# Substitutions in a minibinder against a bacterial DNA-binding protein

The target was a bacterial DNA-binding protein, or possibly one domain of it. Its binding site spanned helices and loops, where many acidic side chains lay among hydrophobic ones.

Target sequence: MDEPKMLDCLNKIRQVLKGMITREQVSDWAEIYVSSDDPEIDDDQVWDMLILLSGIDLKDSPHSYLHCADDLNDWIEKYQ

The starting design was a 66-residue minibinder with two helices.

Starting sequence: MTEEEFRELYRRVFNAFMDIKEDALKEARKAGFSKEERKAIAAGIRNALIGVLEFLRYLHDEEQKQ

Here is the predicted structure of the unmutated complex.
Amino acid sequence: MDEPKMLDCLNKIRQVLKGMITREQVSDWAEIYVSSDDPEIDDDQVWDMLILLSGIDLKDSPHSYLHCADDLNDWIEKYQ
Amino acid sequence: MTEEEFRELYRRVFNAFMDIKEDALKEARKAGFSKEERKAIAAGIRNALIGVLEFLRYLHDEEQKQ
């Protein structure tokens, strides 16, 4: 599995916003790297983004995600 | 508390827990924790965050009644 770049992370968020993948799928993907025995992520910003993505699926109620679409767009803007 | 202030509190709590997760996993790797042990740590931090978010929702709902 190739080491993710920031573009990979941002594209995951964009796919969530387009309804192409679920937030749970992105969280599971990010957790692979976050929990790795030998993380090869040298870019601190990519690491920070992966940590954020590991929580993208958290909810503030049974029917509502914590991060709305505007929040996800803010993440993209901050790192792009 | 306004809705915007409440949303900002949620964001700050989330960010703080992500920092805790990063630090805890880093220290667990240094201490030689297994992959299964580190997954349990991450799951524990996630569950604690869920609990805190549920509590903040409770407090917000009570404020709206008053």
């Amino acid at each position: 599995m190739d080491e993710p770049k920031m573009l990979d992370c941002l594209n995951k968020i964009r796919q969530v916003l387009k309804g192409m993948i679920t937030r749970e799928q992105v969280s599971d993907w990010a957790e692979i790297y976050v929990s790795s025995d030998d993380p090869e992520i040298d870019d601190d910003q990519v690491w920070d983004m992966l940590i954020l993505l590991s929580g993208i699926d958290l909810k503030d109620s049974p029917h509502s995600y914590l991060h709305c679409a505007d929040d996800l767009n803010d993440w993209i803007e901050k790192y792009q | 508390m306004t809705e915007e202030e409440f949303r900002e509190l949620y964001r700050r709590v989330f960010n703080a827990f992500m920092d805790i997760k990063e630090d805890a996993l880093k220290e667990a790797r240094k201490a030689g924790f297994s992959k299964e042990e580190r997954k349990a740590i991450a799951a524990g931090i996630r569950n604690a965050l869920i609990g805190v978010l549920e509590f903040l929702r409770y407090l917000h709902d009570e404020e709206q009644k008053q």

All structures and binding outcomes described here came from computation, and none was measured. Each round applied one or more substitutions to the running best, which was initially the starting design.

## Round 1: Arg38Lys

Arg38, on the binder's second helix, formed a salt bridge with target Asp37 and hydrogen bonds to the backbone of target Ser35 and Ser36. Checked in silico, Arg38Lys looked like a large downgrade and was set aside.

The variant could not be placed reliably on the target. Lysine keeps the charge but has fewer hydrogen-bond donors, which may have mattered in this particular sequence background.

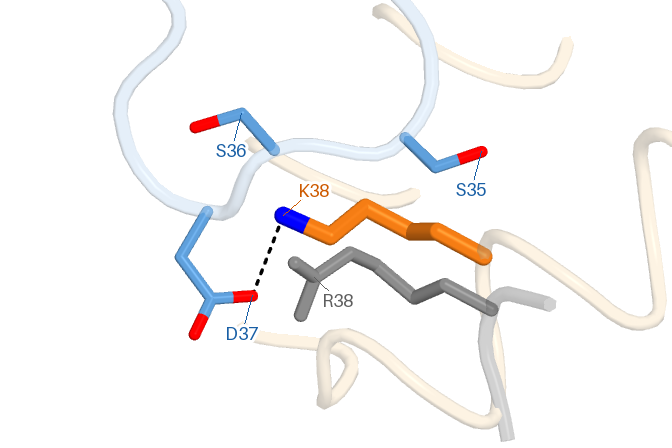
Arg38Lys beside target Ser35, Ser36 and Asp37, with the old side chain gray, the new one orange and target residues blue. Here and below, any dashes link polar atoms that lie close in one sampled model; the text goes by what most predictions agree on, which may be fewer bonds.

## Round 2: Ala42Tyr

Binder Ala42, on the second helix, only grazed target Glu31. The Ala42Tyr change was predicted to hurt binding severely, and alanine stayed.

No dependable model of the complex emerged. A plausible explanation is that the space between the proteins could accommodate a methyl group but not an aromatic ring.

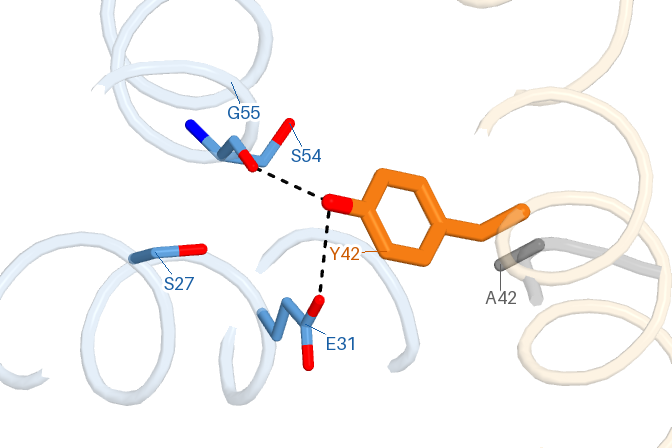
Ala42Tyr near target Ser27, Glu31, Ser54 and Gly55.

## Round 3: Arg7Ile

Arg7, early in the binder's first helix, made a salt bridge with target Asp71. Modelled engagement of the target by the Arg7Ile variant waned sharply, leaving the running best unchanged.

The new contacts were uncertain. Isoleucine cannot pair with a carboxylate, and its branched side chain suits a helix less well, so either property could have contributed.

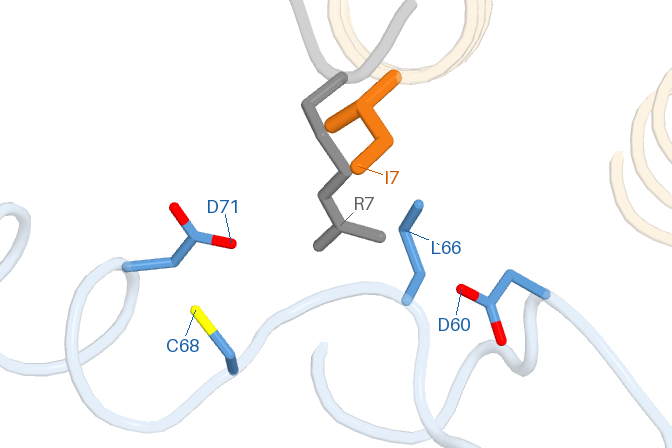
Arg7Ile with target Asp60, Leu66, Cys68 and Asp71.

## Round 4: Arg11Tyr

One helical turn along, binder Arg11 also paired with target Asp71. The Arg11Tyr variant gave a large loss in predicted affinity and was dropped.

Its bound arrangement was unresolved. Tyrosine can donate a hydrogen bond but has no positive charge, which this acidic part of the target probably favored.

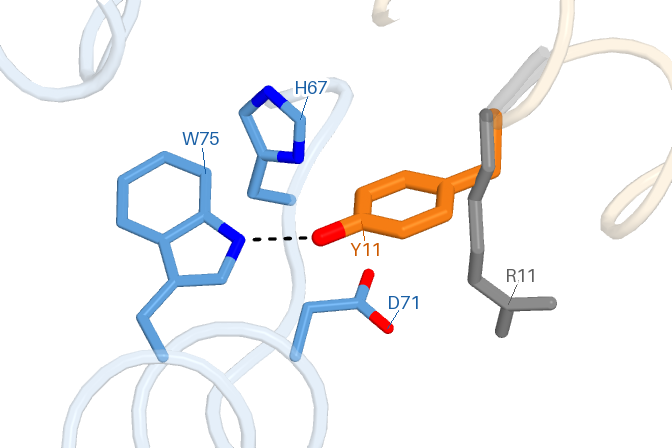
Arg11Tyr alongside target His67, Asp71 and Trp75.

## Round 5: Ile50Tyr

Binder Ile50, on the second helix, rested against Leu58 in a target loop. If edited by Ile50Tyr, the binder was expected to bind far less strongly, so isoleucine was retained.

The calculation settled on no convincing complex. A longer side chain with a polar tip may have fitted poorly where two aliphatic residues had met.

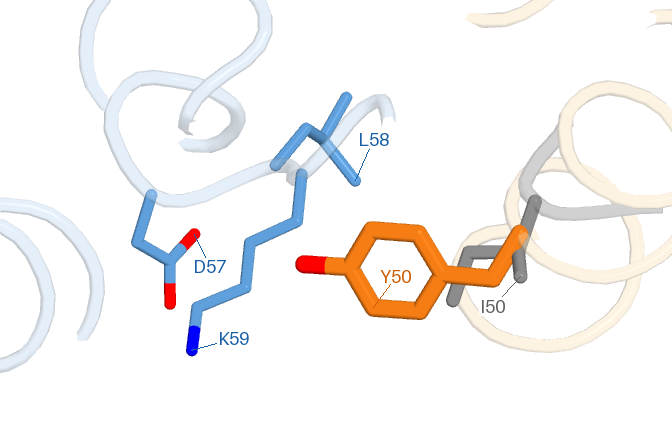
Ile50Tyr next to target Asp57, Leu58 and Lys59.

## Round 6: Arg7Met + Arg11Leu

These substitutions replaced both binder arginines that paired with target Asp71. On computational testing, Arg7Met + Arg11Leu appeared to be a major downgrade and was not kept.

No trustworthy contacts could be read. Methionine and leucine both suit helices, so the loss of charge was a likelier cause than a disturbed helix, although their separate effects were unknown.

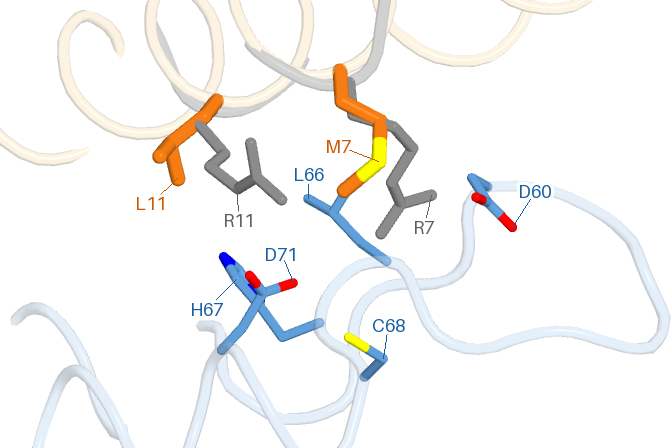
Arg7Met + Arg11Leu laid onto the earlier design's pose, near target Asp60, Leu66, His67 and Asp71.

## Round 7: Arg29Tyr

Arg29, late in the binder's first helix, hydrogen-bonded to the backbone of target Val34 and Ser36 and leaned on target Pro39. In the model, the Arg29Tyr change hurt binding badly, and arginine remained.

The variant had no well-defined position on the target. A rigid tyrosine probably could not reach the backbone carbonyls as the flexible arginine had.

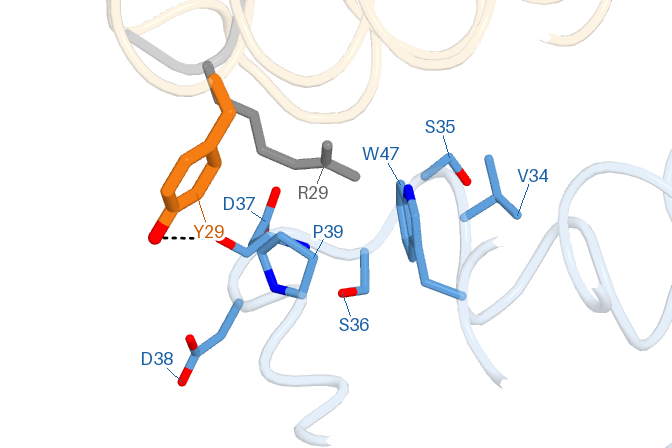
Arg29Tyr with the target segment from Val34 to Pro39 and target Trp47.

## Round 8: Lys21Leu

Midway along the first helix, binder Lys21 made a salt bridge with target Glu31 and a hydrogen bond to target Ser54. Predicted engagement by the Lys21Leu variant fell steeply, and the running best stood.

The geometry of the complex was uncertain. Leucine can form neither polar interaction, which was the likely cost.

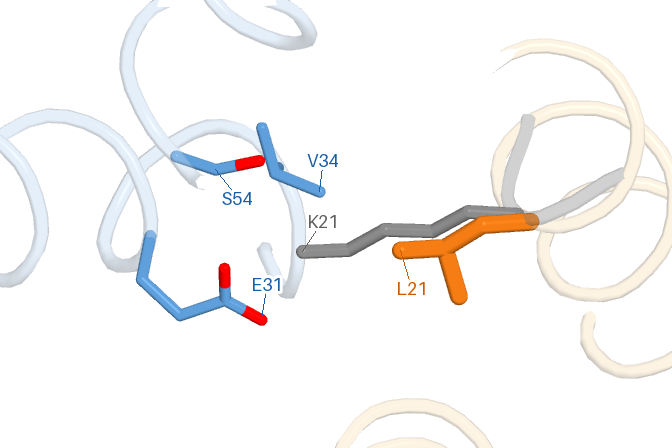
Lys21Leu overlaid on the earlier design's pose, with target Glu31, Val34 and Ser54.

## Round 9: Arg46Asn

Binder Arg46, on the second helix, paired with target Asp57 and lay against target Leu58. The Arg46Asn variant showed a loss in predicted affinity and was not carried forward.

No reliable binding mode was found. Asparagine is short and neutral, so it presumably gave up the salt bridge and some of the packing.

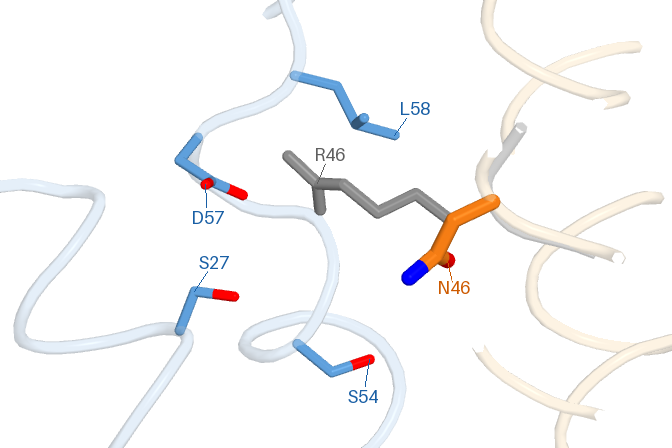
Arg46Asn placed on the earlier design's pose, near target Ser54, Asp57 and Leu58.

## Round 10: Arg46Glu

The same binder arginine, the partner of target Asp57 and Leu58, was next changed to glutamate. With Arg46Glu, the binder was predicted to bind much less strongly, and arginine again stayed.

This complex was also unresolved. The loss exceeded that with asparagine, consistent with repulsion from target Asp57 adding to the cost of the missing salt bridge.

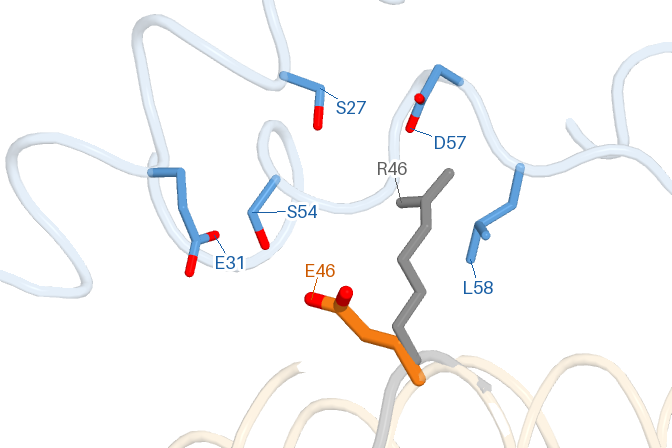
Arg46Glu on the earlier design's pose, with target Glu31, Ser54, Asp57 and Leu58.

## Round 11: Arg7Trp + Lys35Leu

Binder Arg7 paired with target Asp71, while binder Lys35, at the start of the second helix, touched target Asp37. Evaluated in silico, Arg7Trp + Lys35Leu looked like a severe downgrade and was discarded.

Neither new side chain could be located with confidence at the interface. The result matched the earlier replacements of binder Arg7, but a contribution from Lys35Leu could not be excluded.

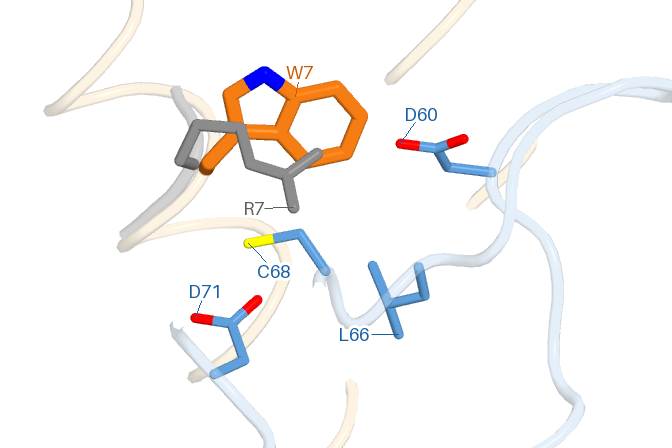
Arg7Trp laid onto the earlier design's pose, beside target Asp60, Leu66, Cys68 and Asp71.

## Round 12: Phe14Leu + Lys21Arg

Phe14, on the binder's first helix, nestled among target Leu52, Gly55, Leu58, Leu66, His67 and Trp75. Binder Lys21 bridged target Glu31 and Ser54. The Phe14Leu + Lys21Arg change was computed to hurt binding greatly, and neither substitution was kept.

No credible bound structure resulted. Leucine may have underfilled the pocket, or arginine may have fitted poorly in place of lysine. The paired change could not distinguish these explanations.

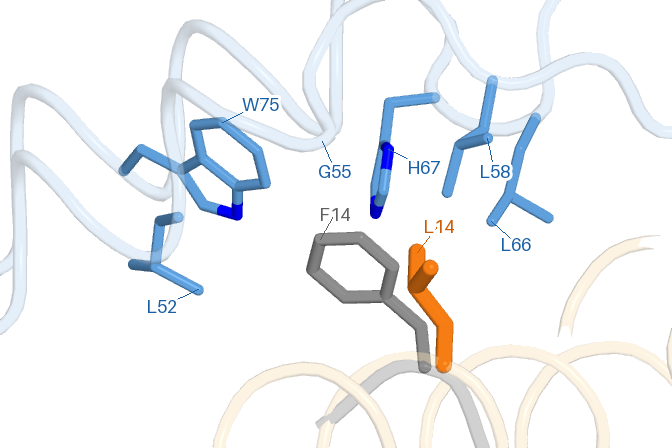
Phe14Leu overlaid on the earlier design's pose, among target Leu52, Gly55, Leu58, Leu66, His67 and Trp75.

## Round 13: Leu49Phe

Binder Leu49, on the second helix, also contacted target Leu58. Computed engagement of the target by the Leu49Phe variant waned, so leucine was kept.

The ring's contacts remained unclear. Because both residues are hydrophobic, size or shape was the probable difficulty.

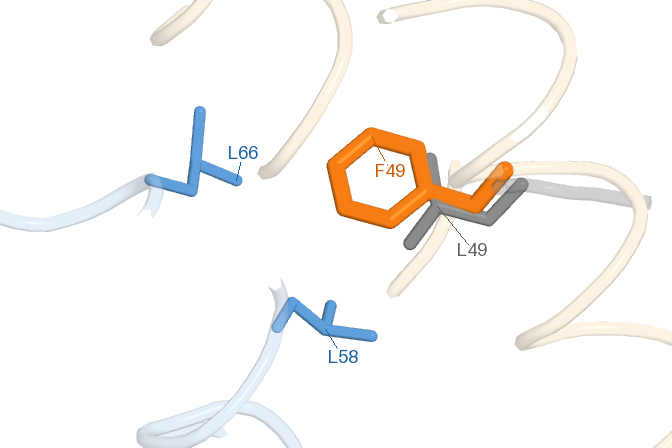
Leu49Phe near target Leu58 and Leu66.

## Round 14: Arg29Leu + Arg46Asn

Binder Arg29 held the backbone of target Val34 and Ser36 and touched target Pro39, while binder Arg46 met target Asp57 and Leu58. The Arg29Leu + Arg46Asn variant brought a large loss in predicted affinity, and the starting design remained the running best.

Its placement on the target was doubtful. The loss was greater than for Arg46Asn alone, suggesting that removing the hydrogen bonds of binder Arg29 carried its own cost.

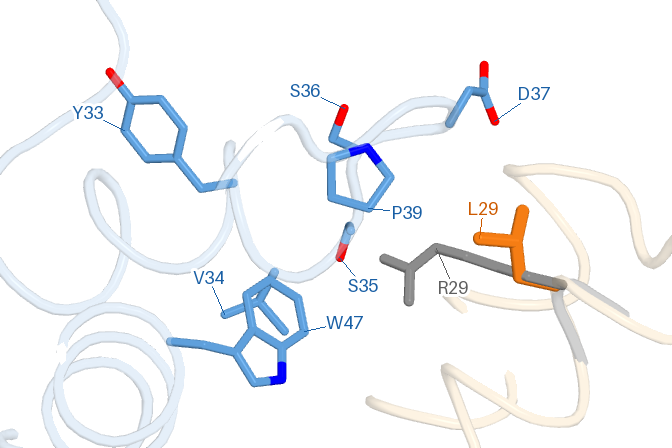
Arg29Leu on the earlier design's pose, near target Val34, Ser36, Asp37 and Pro39.

## Round 15: Lys35Glu

Binder Lys35 lay against target Asp37 without forming a salt bridge. Edited by Lys35Glu, the binder was expected to bind far more strongly, and this variant became the running best.

The new glutamate rested on target Ser36. Binder Arg29 gained a salt bridge with target Asp37 while leaving target Pro39, and binder Arg38 lost its hydrogen bond to the backbone of target Ser36. Farther away, binder Arg11 and Lys21 gained packing against target Asp71 and Ile51, respectively.

Simple charge matching would not have suggested a glutamate beside this acidic loop. The benefit may have been indirect, arising from a rearrangement of the binder's nearby arginines.

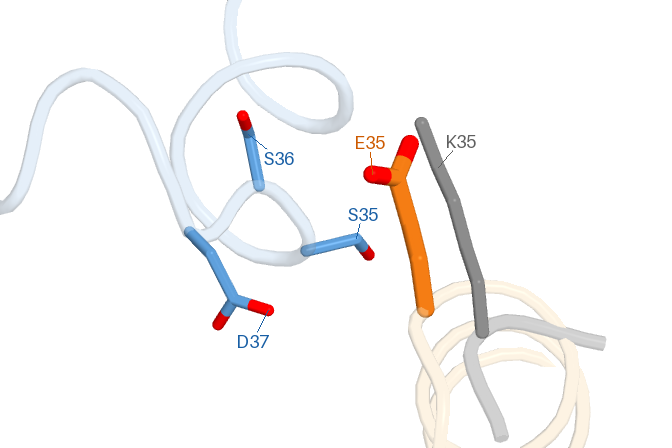
Lys35Glu beside target Ser35, Ser36 and Asp37.

## Round 16: Glu22Gly + Arg38Lys

In the running best, Glu22 on the binder's first helix touched target Trp47 and sat near the like charge of target Asp48. Binder Arg38 bonded to the backbone of target Ser35 and paired with target Asp37. Checked computationally, Glu22Gly + Arg38Lys looked like a large upgrade, and both substitutions were carried forward.

Binder Gly22 made only glancing contact with target Trp47 and Ile51, while binder Lys38 kept the salt bridge and lay against target Ser35. New hydrophobic contacts joined binder Met18 to target Leu52, and binder Leu25 to target Val34 and Trp47. Removing the glutamate may have relieved repulsion and let the helix settle closer, although this round alone could not assign the credit.

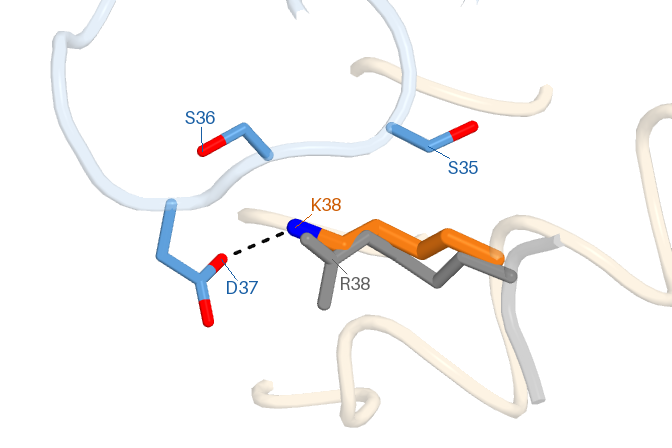
Arg38Lys with target Ser35, Ser36 and Asp37.

## Round 17: Leu25Trp + Arg29Asn

Binder Leu25 now sat against target Val34 and Trp47. Binder Arg29 hydrogen-bonded to the backbone of target Ser36 and Asp37 and formed salt bridges with target Asp37 and Glu40. The Leu25Trp + Arg29Asn change was predicted to hurt binding heavily and was rejected.

The model offered no secure arrangement of the two proteins. Crowding by tryptophan, loss of the arginine's reach and charge, or both could have been responsible.

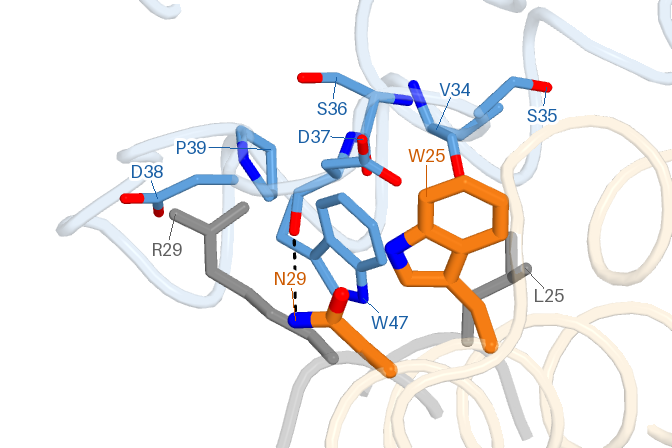
Leu25Trp + Arg29Asn with the target segment from Val34 to Pro39 and target Trp47.

## Round 18: Tyr10Leu

Tyr10, on the binder's first helix, contacted target Asp60 and Leu66. Modelled engagement of the target by the Tyr10Leu variant intensified, making it the running best.

Leucine touched the same target residues, so the contacts did not explain the gain. Its smaller size or stronger preference for helices may have helped.

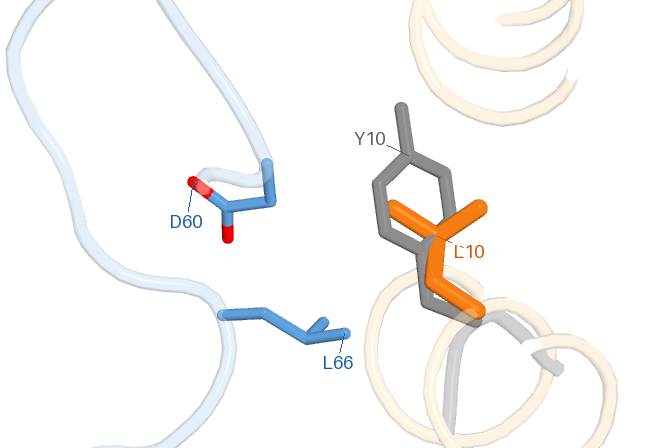
Tyr10Leu against target Asp60 and Leu66.

## Round 19: Lys38Arg

Binder Lys38 lay against target Ser35 and paired with target Asp37, and Lys38Arg restored the starting residue. The variant showed approximate parity in predicted affinity, so the running best kept its lysine.

Arginine retained the salt bridge and hydrogen-bonded to the backbone of target Ser35 and Ser36. Binder Lys26 traded a salt bridge with target Asp44 for a hydrogen bond to the backbone of target Ile41. Binder Lys39 gained contact with target Ser35, and binder Glu35 lost a hydrogen bond to target Ser36.

These exchanges apparently balanced. Compared with round 1, the result indicated that the preference at binder position 38 depended on the surrounding sequence. It also pointed to Glu22Gly as the likelier source of the gain in round 16.

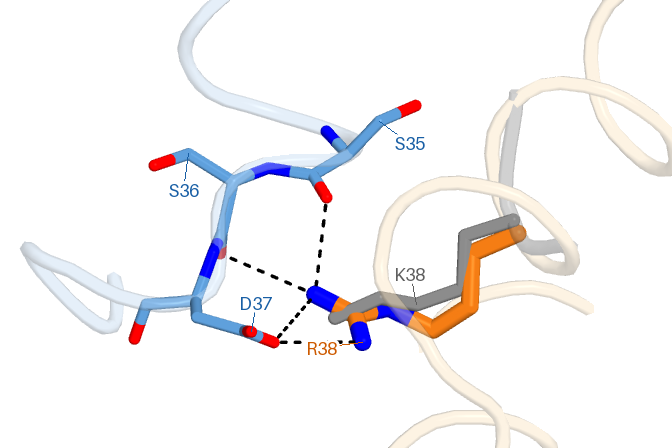
Lys38Arg near target Ser35, Ser36 and Asp37.

## The final design

The best design overall came from round 18 and carried Tyr10Leu + Glu22Gly + Lys35Glu + Arg38Lys. It was predicted to bind far better than the starting design, and its interface was modelled with confidence.

Final sequence: MTEEEFRELLRRVFNAFMDIKGDALKEARKAGFSEEEKKAIAAGIRNALIGVLEFLRYLHDEEQKQ

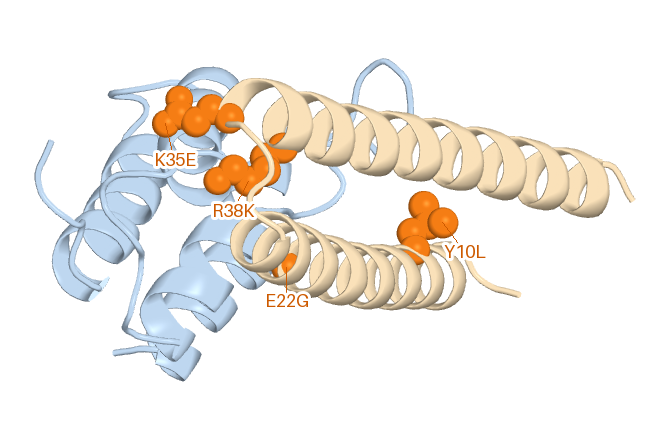
The whole final complex, with the target pale blue, the binder pale orange and the side chains that differ from the start shown as orange spheres.

## What this target wants from a binder

The predictions favored a closely fitted hydrophobic center. Binder Phe14 occupied the pocket lined by target Leu52, Leu58, Leu66 and Trp75, while the aliphatic Leu49 and Ile50 of the binder covered target Leu58. Binder Met18 and Leu25 extended the packing toward target Ile51, Val34 and Trp47, and leucine was preferred to tyrosine at binder position 10.

Around that center, the predictions favored long, positively charged side chains. In the final model, binder Arg7 and Arg57 paired with target Asp60, binder Arg11 with target Asp71, binder Lys21 with target Glu31, and binder Lys26 with target Asp44. Binder Arg46 met target Asp57, and binder Arg29 held target Glu40 and the nearby loop backbone. Positive charge was not preferred everywhere, since glutamate fared much better than lysine at binder position 35. In the final background, which also had glycine at position 22, either lysine or arginine served at position 38.

The predictions argued against neutral or acidic replacements for the binder's basic residues at positions 7, 11, 21, 29 and 46, and against the aromatic rings tried at positions 42, 49 and 50. Less directly, they also disfavored an acidic side chain at binder position 22, close to target Asp48.